The target is a putative acetyltransferase from Dielma fastidiosa. Its binding site is mostly helical, with hydrophobic side chains bordered by charged ones.

Target: METKRLILRKFAQRDLFDFFEYASQSDVGINAGWKPHVKISESFEILKNFIASDEILGIEEKASHKLIGSVGLHLDERFRRGIASRELGYVLNHDYWGHGYMSEAVSAVLYVGFVNMHLEIITCGHYPKNDRSRKVIEKNGFKYEGLIRHHSRLYTGEIMDLCQYSITREEYIQKK

The starting minibinder, 67 residues long: HATREELKDKFEKLSQGEPEELFSKLDKKGINTAKEMKKEYKEMEDPTLKELLKFIIDYLVQYRGEP

The predicted pose of the binder on its target:
Amino acid sequence: METKRLILRKFAQRDLFDFFEYASQSDVGINAGWKPHVKISESFEILKNFIASDEILGIEEKASHKLIGSVGLHLDERFRRGIASRELGYVLNHDYWGHGYMSEAVSAVLYVGFVNMHLEIITCGHYPKNDRSRKVIEKNGFKYEGLIRHHSRLYTGEIMDLCQYSITREEYIQKK
Amino acid sequence: HATREELKDKFEKLSQGEPEELFSKLDKKGINTAKEMKKEYKEMEDPTLKELLKFIIDYLVQYRGEP
């Protein structure tokens, strides 16, 4: 799947070194709740899981052919009954922040979710201080649902709340 | 001066061998840096794993700035 500047595609073994680059950045994984990778072998194991998964896509920049991030629609079976629902998650290589890449990728994944996968709702959340993610979420038309207190504990031991959002299929279609 | 695409293609070809076996060995031995990998390289006998390890060392030295 292509956008103006991006290719959203399955991960492959050839992605290991580009993946390790952003997965090892100190400020990338923590915003998604995971510890920065220290060893390339950690990245290899996670990449194997991404290759086997049908929930996550790699973000390739067309100009450089570089894998610069990931975006996924993950099963969320806890709250909804008889509703086709997925949770949006994403990360981007720090060096590629500030150019609208993540919003461009999210916009394309919303199309995949609502049009190709026939989802009825997509959810997404961010940690309270993650203004960058908040702007991406709001720009793509998500509506705020509330604060989930004590949602998760980071690898540092810190307890984090989560700002939760969603967008319905009807809302997505109206914005088109 | 290999391009990033040429490196990706070379790694993909090399990793059709046994990349899982190599990475498992590195992890079990706690080998993380290019310096440590160079020591393992000298003792490694499997030519396929040895070639893959050399590639990883070169990447870490050339593109990640490791000594």

All structures and binding outcomes here are computed, and none is measured. Each variant is built on and compared with the best design so far, called the template. Residues are the binder's unless marked as the target's.

## Variant 1: N32P+I57L

Loop residue N32 rests against target K39, while I57 in helix 4 has no consistent target contact. The pair is predicted to bind worse than the template and is dropped. No reliable pose emerges, so contacts cannot explain the loss, though proline may strain the loop.

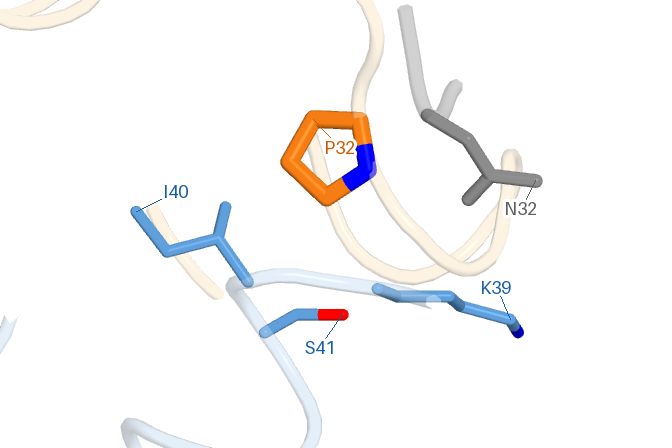
N32P laid onto the earlier pose, with the old side chain gray, the new one orange and target K39, I40 and S41 blue. Only one of the repeated predictions is pictured each time, with dashes for its possible hydrogen bonds; some don't hold up in repeat predictions, and the text doesn't count them.

## Variant 2: K8R+D27Y

K8 in helix 1 forms a salt bridge with target D18, as D27 in helix 2 does with target K39. The modelled complex is about as tight as the template's, so the template stays. Both bridges disappear and Y27 finds no lasting partner, which suggests neither bridge is essential.

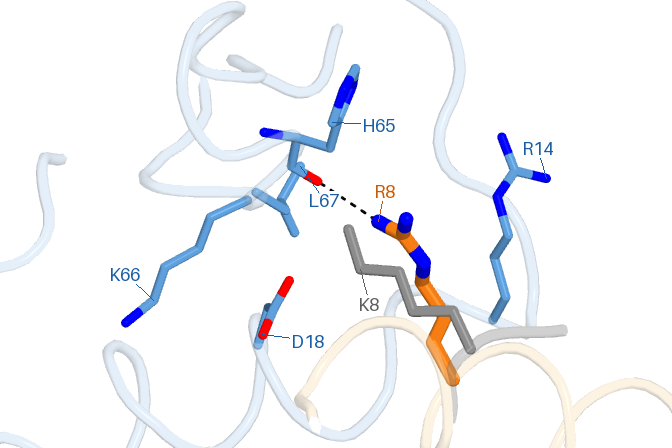
K8R beside target R14, D18 and H65.

## Variant 3: K8E+S15F

Besides pairing with target D18, K8 touches target R14, and loop residue S15 hydrogen-bonds to target Q13. These edits are predicted to be neutral together and are not kept. The pose shifts, with E8 bridging to target R14 and F15 meeting target Q13, L16 and F44. Losses elsewhere, including F11's contact with target L16, may cancel those gains.

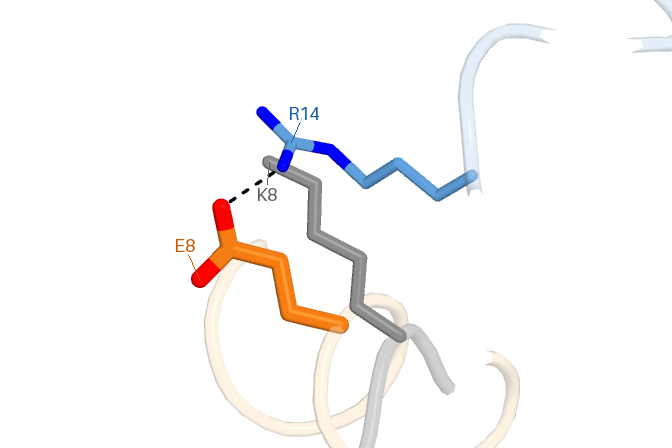
K8E near target R14, with the old binder laid onto the new pose.

## Variant 4: F23W+D27S

F23 in helix 2 sits against target L16, S41 and F44, and D27 pairs with target K39. There is reason to expect weaker binding, and the template stands. The variant cannot be placed with confidence. Since variant 2 tolerates losing D27, the bulkier tryptophan is the likelier cause, but it is not tested alone.

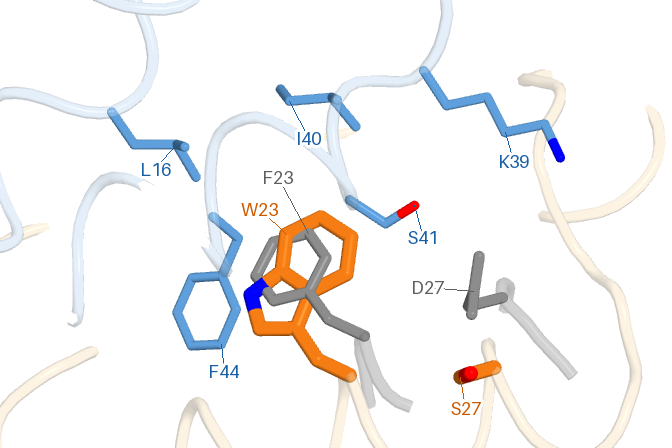
F23W+D27S among target L16, K39, S41 and F44.

## Variant 5: K8E+E12D

In helix 1, K8 bridges to target D18 and E12 to target R14. Carrying both edits, the binder is essentially unchanged in predicted binding, so neither is kept. E8 now lies near the like charge of target D18, and D12 trades its bridge for a hydrogen bond to the backbone of target R14. New contacts from F23 and I56 to target I40 may compensate.

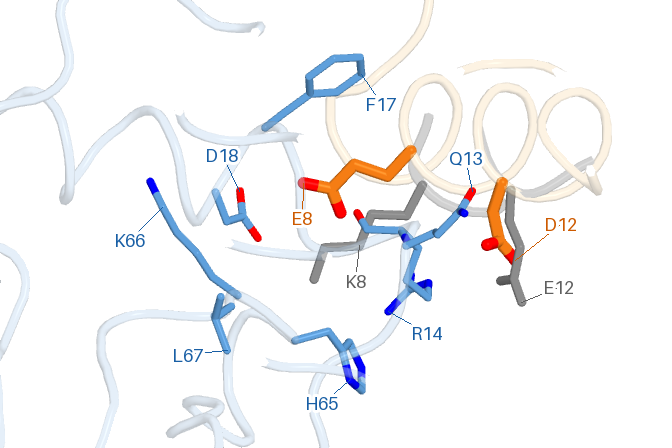
K8E+E12D with target Q13, R14 and D18.

## Variant 6: S15Q+P19V

S15 hydrogen-bonds to target Q13, and P19 in helix 2 leans on target F44. The pair raises predicted affinity and becomes the template. V19 keeps the contact with target F44, while Q15 only grazes target Q13. The gain may be indirect, since F11 and E12 add hydrogen bonds along target Q13 and R14.

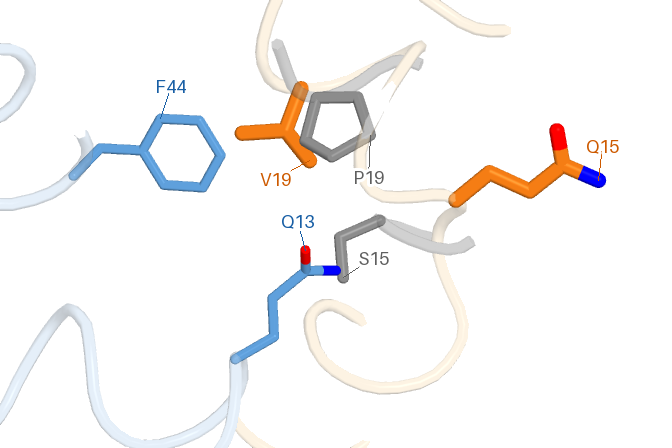
S15Q+P19V next to target Q13 and F44.

## Variant 7: Q15S+F55V

Q15 just brushes target Q13, and F55 in helix 4 has no persistent target contact in this template. The prediction comes out far better, and both edits are carried forward. The restored S15 also hardly reaches target Q13, whereas V55 settles against target F17. A compact side chain may fit better beside that ring, although the two edits are not separated.

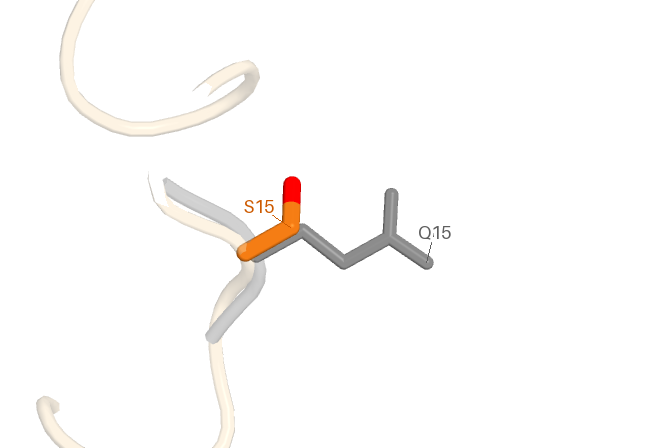
Q15S, with no target residue close enough to be drawn.

## Variant 8: Q16E+N32T

Q16 in helix 2 touches target K48, and N32 touches target K39. The variant is computed to bind about as tightly as the template, which stays. Both replacements keep those contacts. E16 forms no salt bridge with the target lysine, perhaps explaining why the added charge brings no benefit.

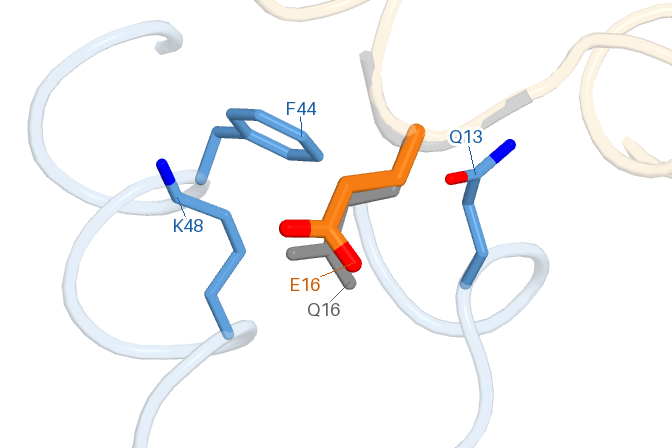
Q16E near target Q13, F44 and K48.

## Variant 9: F11L

F11 in helix 1 lies against target Q13, L16 and F17 and makes a backbone hydrogen bond to target Q13. The edit is predicted to benefit binding and joins the template. L11 preserves all these contacts, and L7 now reaches target F17. The smaller leucine probably lets the helix sit more comfortably on this hydrophobic patch.

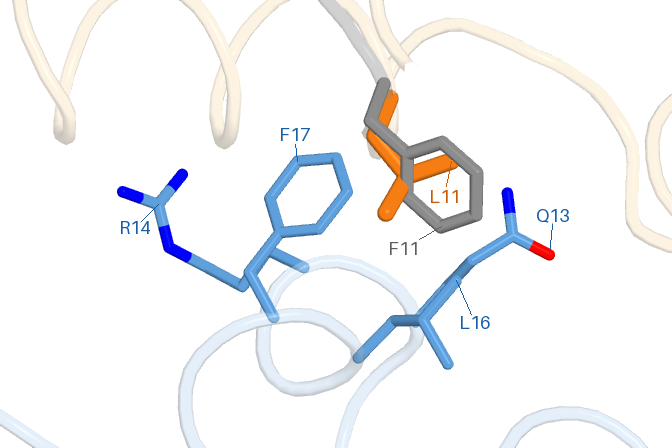
F11L against target Q13, R14, L16 and F17.

## Variant 10: Y59H+R64S

In helix 4, Y59 contacts target F17, F20 and I40 and hydrogen-bonds to the backbone of target F17. R64 touches target F20 and hydrogen-bonds to target S24. Binding is expected to weaken, so the pair is dropped. H59 retains only packing with target F17, and S64 loses its hold on the target. The shorter side chains apparently cannot span these gaps.

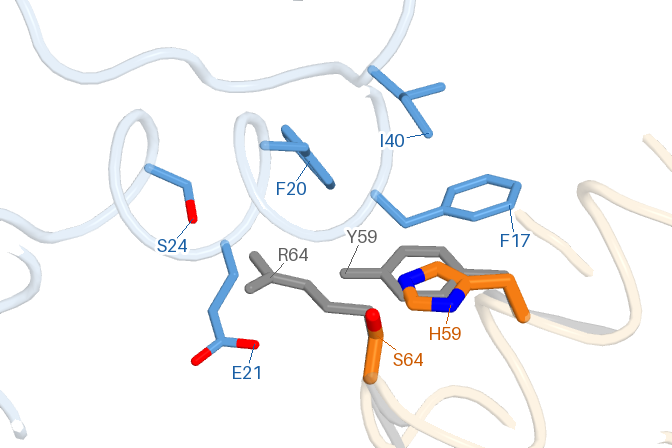
Y59H+R64S with target F17, F20, S24 and I40.

## Variant 11: I56Y

I56 in helix 4 rests on target F17. With tyrosine there, the binder is impaired in modelled binding, and isoleucine stays. Y56 reaches target I40 as well, but L7 loses target F17 and L11 loses target L16. The large ring seems to gain its contact at the expense of helix 1 packing.

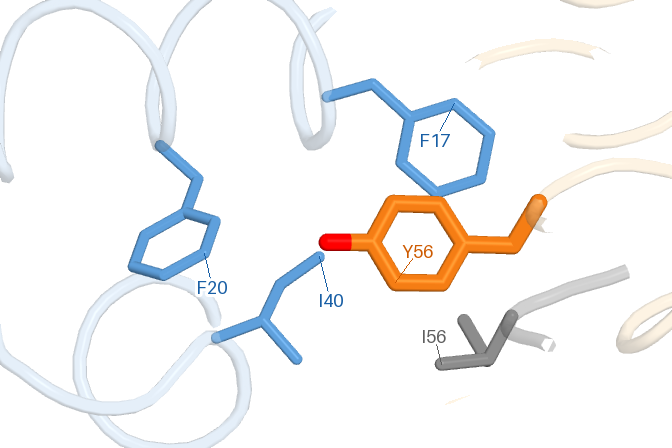
I56Y beside target F17, F20 and I40.

## Variant 12: E20R+D27I

In helix 2, E20 touches target F44 and bridges to target K48, while D27 bridges to target K39 and hydrogen-bonds to target S41. The edits leave predicted affinity about level, and the template is retained. R20 lies along target F44 and K48, and I27 along target S41 and E45. Packing may offset the lost bridges, which often contribute little when exposed to water.

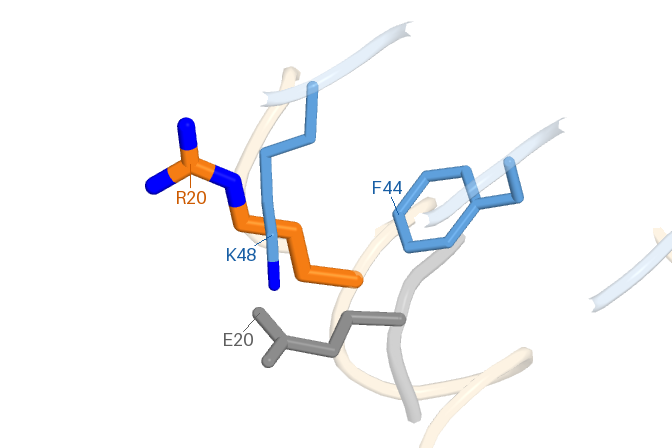
E20R next to target F44 and K48.

## Variant 13: E12W+I56V

E12 lies against target R14 and hydrogen-bonds to the target backbone there, and I56 touches target F17. Against the template, the prediction is far worse, and both edits are discarded. W12 still touches target R14 but loses the hydrogen bonding, and E5 loses its bridge to the same arginine. V56 only skims target F17 and I40. Weakening a polar anchor and hydrophobic packing together could explain the large drop.

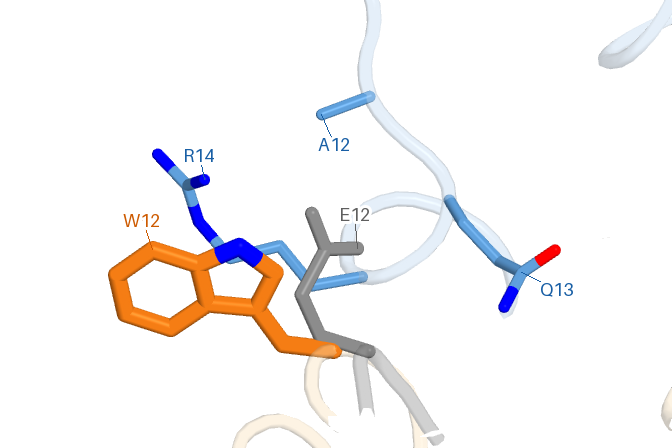
E12W with target A12, Q13 and R14.

## Variant 14: I56W+Y59R

I56 and Y59 both contact target F17, with Y59 also bonding to its backbone and reaching target F20 and I40. The modelled complex is much less tight than the template's, so neither edit is kept. W56 spreads over target L16, F17 and I40, but R59 loses the hydrogen bond and sits near positively charged target K66. E5 and D9 also lose their bridges to target R14. Crowding, repulsion and lost polar contacts may all contribute.

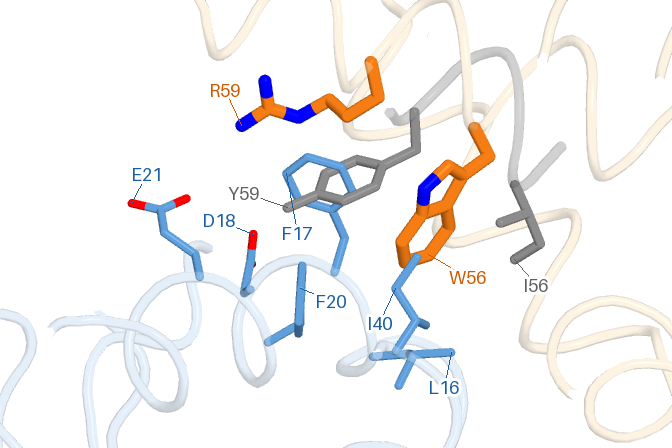
I56W+Y59R among target L16, F17, F20 and I40.

## Variant 15: R4L+L14F

R4 in helix 1 bridges to target D18 and E21 but lies near the like charge of target K66. Loop residue L14 makes a backbone hydrogen bond to target Q13. The pair is predicted to help binding and becomes the template. L4 gives up the bridges to rest on target F17, while F14 keeps the backbone bond. Added hydrophobic packing and less repulsion are plausible reasons, though neither edit is isolated.

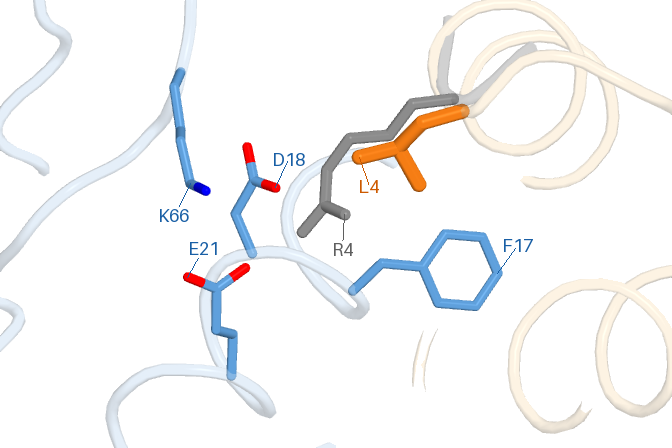
R4L near target F17, D18, E21 and K66.

## What this target wants

The best design is variant 15, which differs from the start by R4L+F11L+L14F+P19V+F55V and is predicted to bind far better.

Its sequence: HATLEELKDKLEKFSQGEVEELFSKLDKKGINTAKEMKKEYKEMEDPTLKELLKVIIDYLVQYRGEP

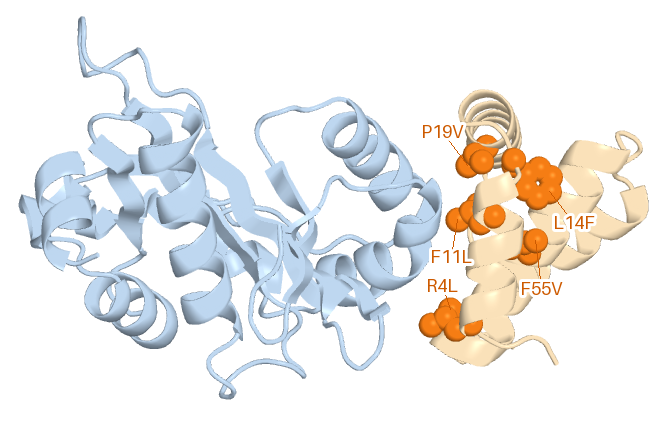
The final complex, with the target pale blue, the binder pale orange and side chains that differ from the start as orange spheres.

The predictions favor surrounding target F17 with modest aliphatic side chains: leucine at binder positions 4 and 11, valine at 55 and isoleucine at 56. They also favor keeping Y59 and R64, which combine packing with hydrogen bonds, and V19 and F23 against target F44. Around target R14, the preferred design keeps acidic E5, D9 and E12, with backbone hydrogen bonds from L11 and F14 to neighboring target Q13.

The salt bridges from binder positions 8, 20 and 27 look replaceable. The clearest thing to avoid is an aromatic ring at position 56. On the evidence of paired edits only, the predictions also disfavor replacing Y59, shortening I56 or R64, tryptophan at 12 or 23, and proline at 32.